User: One acidic residue stands out at this site: an aspartate in a loop of the target, with a glutamate right after it. The target is a cupin from a Mycoplasmatota bacterium, possibly one domain of a longer protein, and the binder is a nanobody. Here are both chains, numbered sequentially from the first residue shown.
Target: MKFYEIYDYQGIGYQKLFHHQNWRVAILNYIDELDMDKLAYVEAHSLTDEVFVLLEGECHLFFVEVKDGIPGEVACLPMKKNVIYKIPMGIYHTHTLSKDAHLLIIEEENTSYENSPRVYMTEELRQKLIKSLEDSKQ
Starting binder: DVQLVESGGGLVQPGGSLRLSCAASESLFRRRVMAWYRQGPGEQRELVAVIDPVDITDYADSVKGRFTISRDNAKNMVYLLMSNLRPEDTAVYYCNRIGGSPWGQGTQVTVSS

Folding the sequences together gives this model.
Amino acid sequence: MKFYEIYDYQGIGYQKLFHHQNWRVAILNYIDELDMDKLAYVEAHSLTDEVFVLLEGECHLFFVEVKDGIPGEVACLPMKKNVIYKIPMGIYHTHTLSKDAHLLIIEEENTSYENSPRVYMTEELRQKLIKSLEDSKQ
Amino acid sequence: DVQLVESGGGLVQPGGSLRLSCAASESLFRRRVMAWYRQGPGEQRELVAVIDPVDITDYADSVKGRFTISRDNAKNMVYLLMSNLRPEDTAVYYCNRIGGSPWGQGTQVTVSS
Repeated sequence: MKFYEIYDYQGIGYQKLFHHQNWRVAILNYIDELDMDKLAYVEAHSLTDEVFVLLEGECHLFFVEVKDGIPGEVACLPMKKNVIYKIPMGIYHTHTLSKDAHLLIIEEENTSYENSPRVYMTEELRQKLIKSLEDSKQ
Repeated sequence: DVQLVESGGGLVQPGGSLRLSCAASESLFRRRVMAWYRQGPGEQRELVAVIDPVDITDYADSVKGRFTISRDNAKNMVYLLMSNLRPEDTAVYYCNRIGGSPWGQGTQVTVSS
């Protein structure tokens, strides 16, 4: 008889740990694809809210208004450690991570590229993200 | 030290096909979202097709169903198979990672007048 299961992930990037019925638990660690100069897109999830908890390091969440596929206003939210952030479905977002970042992510198990539309990065959008990051620092 | 070499362009009749190739350096290519862009005379460079590191693809509405992007990770190559070409597809075609610079010289595609 096994009373519990233990999960951990110390590798790079995103790793699903387990799911139960409709929800899954994953860890996101640093990966260079999420550096500001390498961000390739922002995405929304059509069928799930997404829960983020910063366990270690630093993470900045970026939110982008998108209308008819065209990005508009941008906001940046520096995460606090051990606080629960829920991103509602349909909200376009991305994030940047410090090298020691360690995030817990919870979302619907059926989350995939088919239900997660993307808006691809342009230099104009990247500059808006950079400015929003600078504005968030006071 | 980022190198991009596009090839495979040429003159083709409406309805014809071409296959473009892009050789990229390992540092530009590895784990990057790669794309083809095009720029017509007097126009801005526009995104045409996208392929991410796990072969998820996306296309501009103007080329959906006619163009196919693919990649060969072992050779650091990206391809664009263009079918049913139209005069509106006439442009210089460029490859790059999304958000990347500098650009290669591109390859000219001309669909006959």
That aspartate is the target's Asp32. What faces it, and how is a mutation judged?

Expert: Two CDR1 arginines of the binder, Arg31 and Arg32, both form salt bridges with it in the model. Elsewhere, the binder's Ile56 and Ile98 lie against the target's Tyr113 and Tyr120, among others, and the binder's Asp52 pairs with the target's Arg118. Structures and verdicts alike come from computation, not from measurement. Each candidate is compared with the best design so far.

User: Start with Ile56 to Asp in CDR2. Ile56 packs against the target's Tyr113. Is complex formation predicted to be favoured or disfavoured?

Expert: Strongly disfavoured, by prediction, so Ile56 stays. The model finds no trustworthy placement for the candidate, so no new contacts can be read. A likely reason is that a small charged side chain is a poor replacement for a greasy one against an aromatic ring.

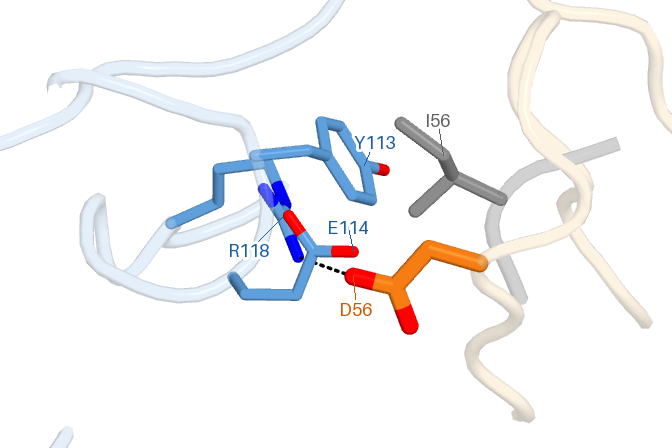
Ile56 to Asp, with the old side chain in gray, the new one in orange and the target's Tyr113, Glu114 and Arg118 in blue. Only one of the repeated predictions is pictured each time, with dashes for its possible hydrogen bonds; the text follows the consensus of the predictions, so the two can differ.

User: Next, Arg31 to His in CDR1. Arg31 pairs with the target's Asp32 and packs on Glu33. Would the complex be more or less stable?

Expert: Less stable, according to the prediction, and Arg31 is kept. His31 only grazes Glu33, and the salt bridge is gone. Histidine is shorter than arginine and mostly uncharged at neutral pH, which probably suits this acidic loop less well.

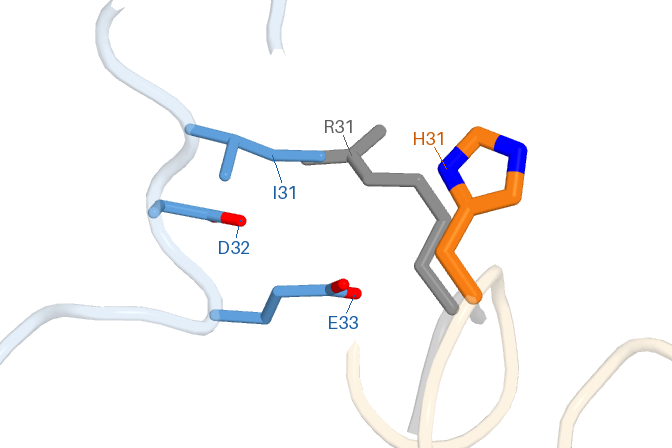
Arg31 to His, near the target's Ile31, Asp32 and Glu33.

User: Val54 to Leu, also in CDR2. Val54 has no steady contact with the target. Does the mutation weaken or strengthen the predicted grip?

Expert: Neither; the computed grip is essentially unchanged, and the best design so far keeps Val54. Leu54 doesn't reach the target steadily either. Swapping one greasy side chain for another away from the contacts would plausibly matter little.

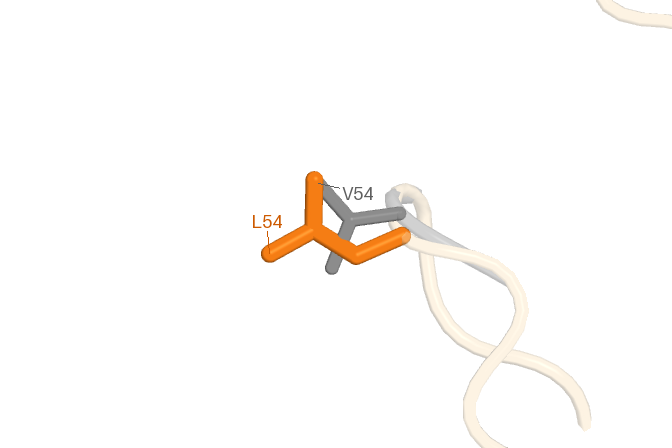
Val54 to Leu, with no target residue close enough to be drawn.

User: Now a double: Arg31 to Tyr with Ile56 to Ser. Arg31 holds Asp32 and Glu33, and Ile56 holds Tyr113. Would you expect this pair to loosen the binder's hold?

Expert: Yes, the predicted hold loosens badly, and neither mutation is carried forward. No reliable pose emerges. The pair removes a positive charge from the acidic loop and a greasy side chain from Tyr113, but this candidate can't say how much each loss matters.

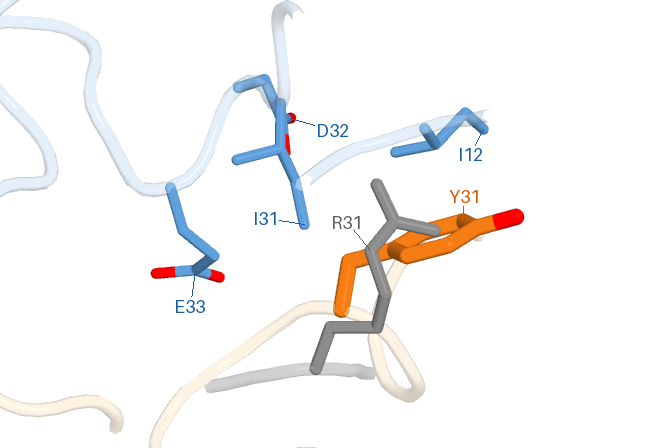
Arg31 to Tyr, near the target's Ile12, Ile31, Asp32 and Glu33.

User: Another double: Val33 to Tyr in CDR1 and Val50 to Glu in CDR2. Val33 packs on the target's Ala40 and Tyr41, Val50 on Tyr120. How does this change binding?

Expert: It erodes predicted binding severely, so both valines stay. Again the model offers no dependable pose. Tyrosine is much bulkier than valine, and glutamate brings a charge to a nonpolar contact; either could be to blame, and the two were not tried apart.

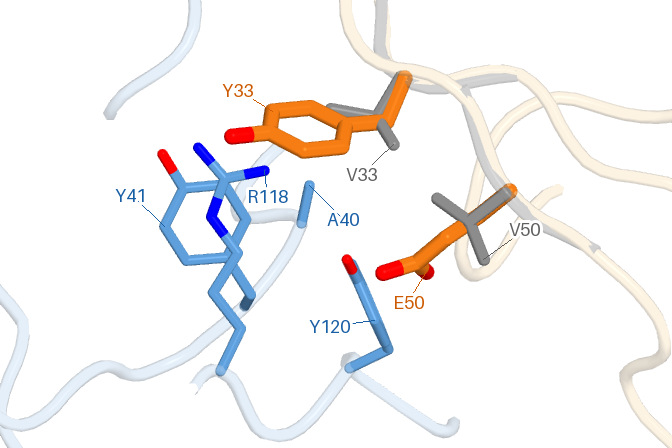
Val33 to Tyr and Val50 to Glu, laid onto the earlier design's pose, with the target's Ala40, Tyr41, Arg118 and Tyr120.

User: Leu28 to Asn, in CDR1. Leu28 makes no steady contact. True or false: the mutation would cost the binder some of its predicted binding?

Expert: False; it is predicted to gain binding. The best design so far now carries Asn28, which lightly touches the target's Asp32. A polar side chain probably sits more comfortably beside an acid than a greasy one does.

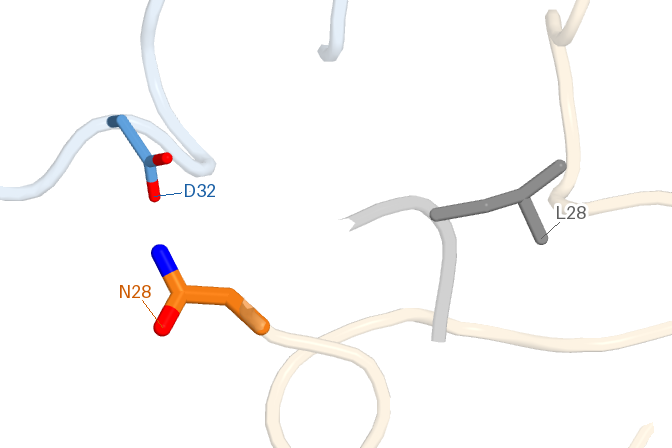
Leu28 to Asn, with the old binder laid onto the new pose, near the target's Asp32.

User: With Asn28 in place, take Pro53 to Phe in CDR2. Pro53 only brushes the target's Glu33. Is formation of the complex favoured or disfavoured?

Expert: Disfavoured, in the prediction, and Pro53 remains. Phe53 makes faint contacts with Glu33, Tyr41 and Tyr113, more neighbours than proline had. The contacts therefore don't explain the loss.

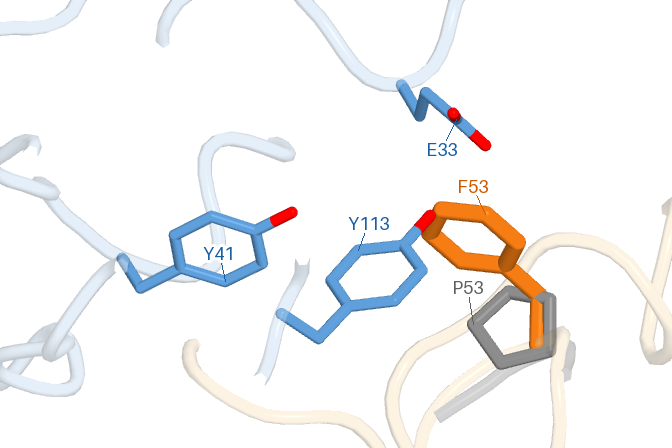
Pro53 to Phe, near the target's Glu33, Tyr41 and Tyr113.

User: Back to Arg31, this time to Lys. In the best design so far, Arg31 packs on the target's Ile31 and Glu33. Would the complex be more or less stable?

Expert: Less stable, by computation, so the arginine is retained. Lys31 still packs on Glu33 but loses Ile31, while the neighbouring Arg32 gains a salt bridge with Glu33. Since lysine keeps the positive charge, charge alone does not seem to be enough here; arginine's larger side chain may matter too.

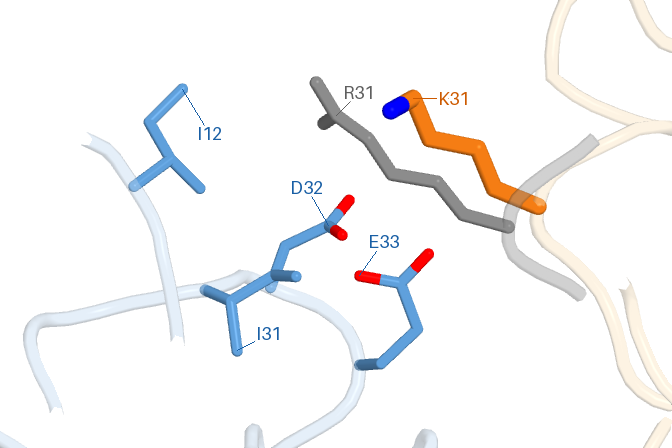
Arg31 to Lys, near the target's Ile12, Ile31, Asp32 and Glu33.

User: And the neighbour, Arg32 to Tyr? Arg32 has a salt bridge with the target's Asp32 and packs on Lys38. Does this weaken or strengthen the predicted grip?

Expert: It weakens it greatly, by prediction, and Arg32 stays. No credible pose is found. Tyrosine is neutral, so it can't replace the salt bridge to Asp32, which is the likeliest reason.

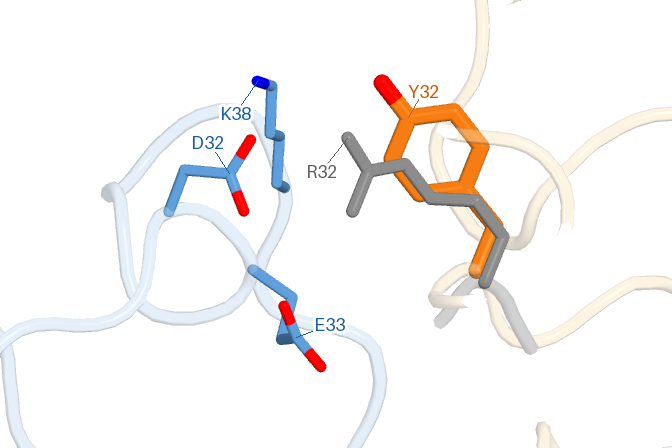
Arg32 to Tyr, near the target's Asp32, Glu33 and Lys38.

User: Over to CDR3, with Ile98 to Glu. Ile98 packs on the target's Ala40 and Met121. Would you expect a looser hold?

Expert: Yes, a much looser one is predicted, and Ile98 is kept. The model can't place this candidate with confidence. A charged side chain is probably unwelcome where the neighbours are alanine and methionine, both nonpolar.

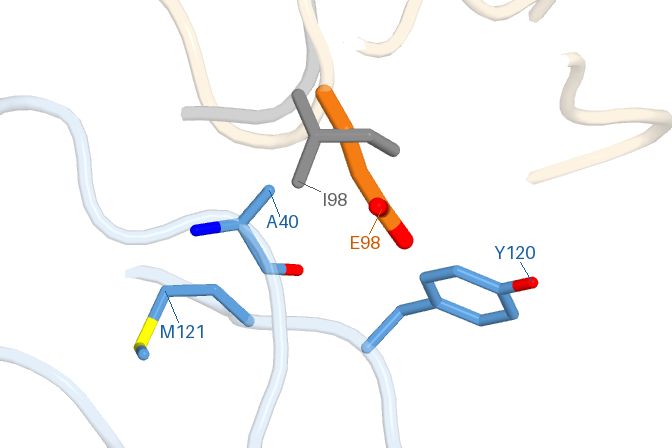
Ile98 to Glu, laid onto the earlier design's pose, near the target's Ala40, Tyr120 and Met121.

User: A further double: Arg31 to Ser with Ile56 to Gly. Arg31 packs on the target's Ile31 and Glu33, Ile56 on Tyr113. How does this change binding?

Expert: It erodes predicted binding heavily, and both original residues stay. There is no pose to trust. Both replacements are small and uncharged, so each would be expected to give up contact, but their shares can't be separated.

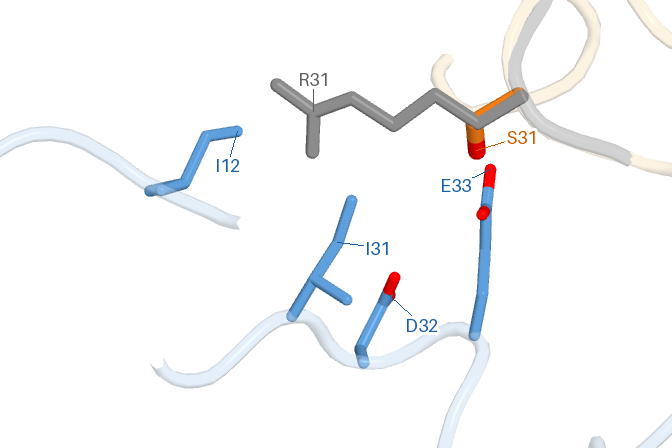
Arg31 to Ser, laid onto the earlier design's pose, near the target's Ile12, Ile31, Asp32 and Glu33.

User: Ile98 to Val, then. Ile98 packs on the target's Ala40 and Met121. True or false: this would cost the binder some predicted binding?

Expert: False; predicted binding improves, and Val98 joins Asn28 in the best design so far. Val98 packs on Ala40, Tyr120 and Met121. Nearby, the backbone of Gly99 gains a hydrogen bond to the target's Arg126, although Arg97 now lies close to that same positive charge. Valine stays greasy while being slightly smaller, which may let CDR3 settle better.

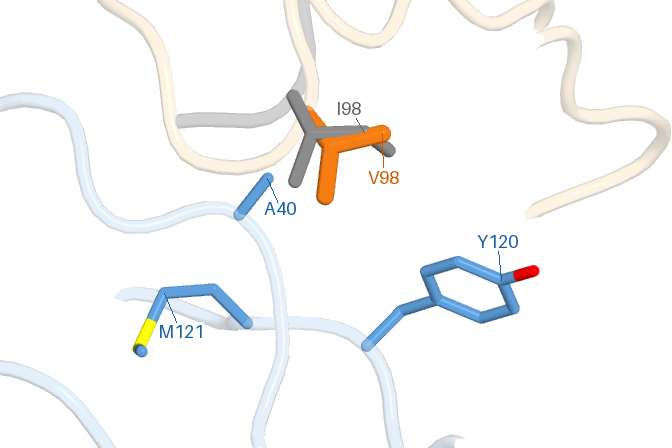
Ile98 to Val, near the target's Ala40, Tyr120 and Met121.

User: Arg31 once more, to Trp. It now packs on the target's Ile31 and pairs with Asp32. Is complex formation favoured or disfavoured?

Expert: Strongly disfavoured, the prediction says, so Arg31 survives again. Trp31 still packs on Ile31, but the salt bridge with Asp32 disappears. A large aromatic ring keeps the greasy contact without the positive charge, and that missing charge is the probable weakness.

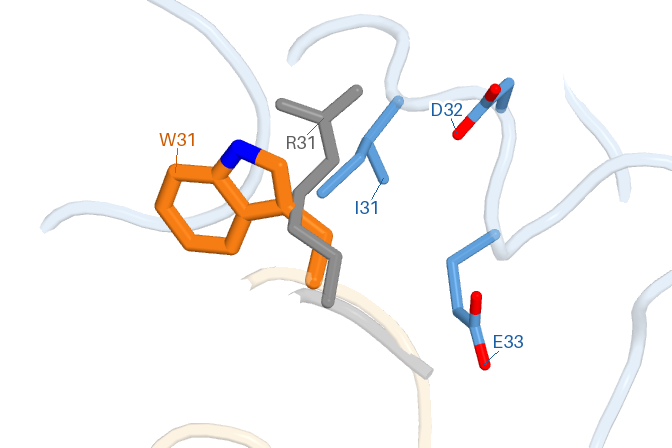
Arg31 to Trp, near the target's Ile31, Asp32 and Glu33.

User: Next, Val54 to Glu in CDR2 with Gly99 to Ala in CDR3. Val54 has no steady contact, and Gly99 makes a backbone hydrogen bond to the target's Arg126. Would the complex be more or less stable?

Expert: More stable, by prediction, and both mutations enter the best design so far. Ala99 keeps the backbone bond and also packs on the target's Met121 and Thr122; Glu54 still has no steady contact. Elsewhere, Arg31 pairs with Glu33 instead of Asp32, Val33 loses Tyr41 and Val98 loses Tyr120. Alanine's added methyl group is a plausible help, but the two mutations were not tested apart, so neither can claim the gain.

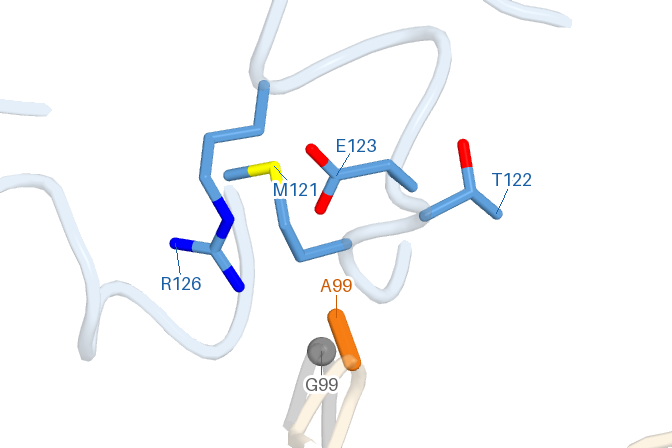
Gly99 to Ala, near the target's Met121, Thr122, Glu123 and Arg126.

User: Then Asp58 to Gly in CDR2, with Val98 back to Ile. Asp58 hydrogen-bonds to and packs on the target's Tyr120; Val98 packs on Ala40 and Met121. Does this weaken or strengthen the grip?

Expert: It weakens the predicted grip severely, and both mutations are dropped. Gly58 has no steady contact, while Ile98 packs on Ala40, Tyr120 and Met121. Glycine has no side chain to offer Tyr120, which may be much of the problem, but the pairing leaves that unproven.

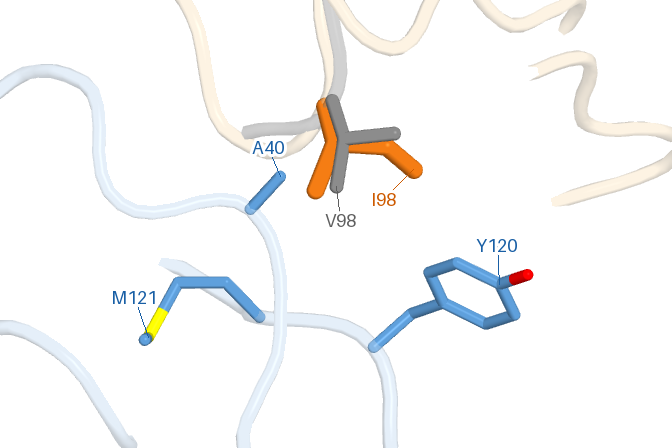
Val98 to Ile, near the target's Ala40, Tyr120 and Met121.

User: Which design stands at the end?

Expert: The one with Asn28, Glu54, Val98 and Ala99, predicted to bind far better than the starting binder. Whether it really binds is unknown.
Final binder: DVQLVESGGGLVQPGGSLRLSCAASESNFRRRVMAWYRQGPGEQRELVAVIDPEDITDYADSVKGRFTISRDNAKNMVYLLMSNLRPEDTAVYYCNRVAGSPWGQGTQVTVSS

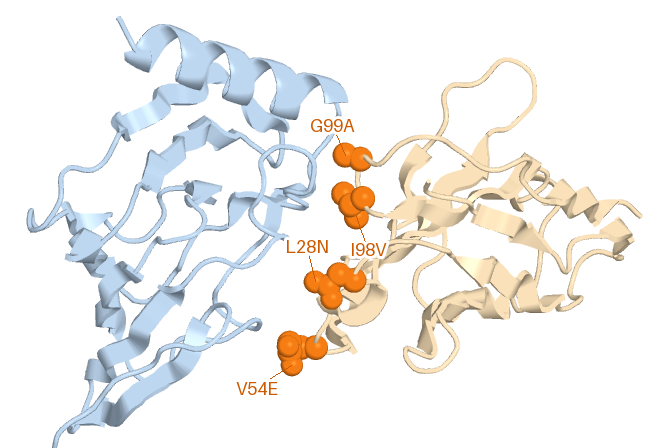
The whole final complex, with the target in pale blue, the binder in pale orange and the side chains that differ from the start as orange spheres.

User: So what does this target want from a binder?

Expert: The predictions favor positive charge facing the acidic loop at Asp32 and Glu33. Arginine is preferred at position 31, where histidine, lysine and tryptophan each do worse alone, and at 32, where tyrosine does much worse. Beside them, polar Asn28 is favored over leucine, and in the final model it hydrogen-bonds to Asp32.

Against Tyr113, the predictions favor a greasy residue at 56: aspartate fails there alone, while serine and glycine were tried only alongside changes at Arg31. Facing Ala40 and Met121, they favor a modest greasy residue at 98, with valine ahead of isoleucine in the one direct comparison and glutamate to be avoided. Ala99 looks promising near Met121 and Thr122, though it arrived together with Glu54.

Some advice is less certain. Keeping Val33 and Val50 is sensible, but they were changed only as a pair, and Asp58 was changed only alongside Val98. Phenylalanine at 53 is best avoided, even though its contacts don't show why. Asp52, which pairs with the target's Arg118, and Arg97, whose side chain hydrogen-bonds to the backbone of Asp37, were never varied; their contacts are a reason to keep them, not proof that they are needed.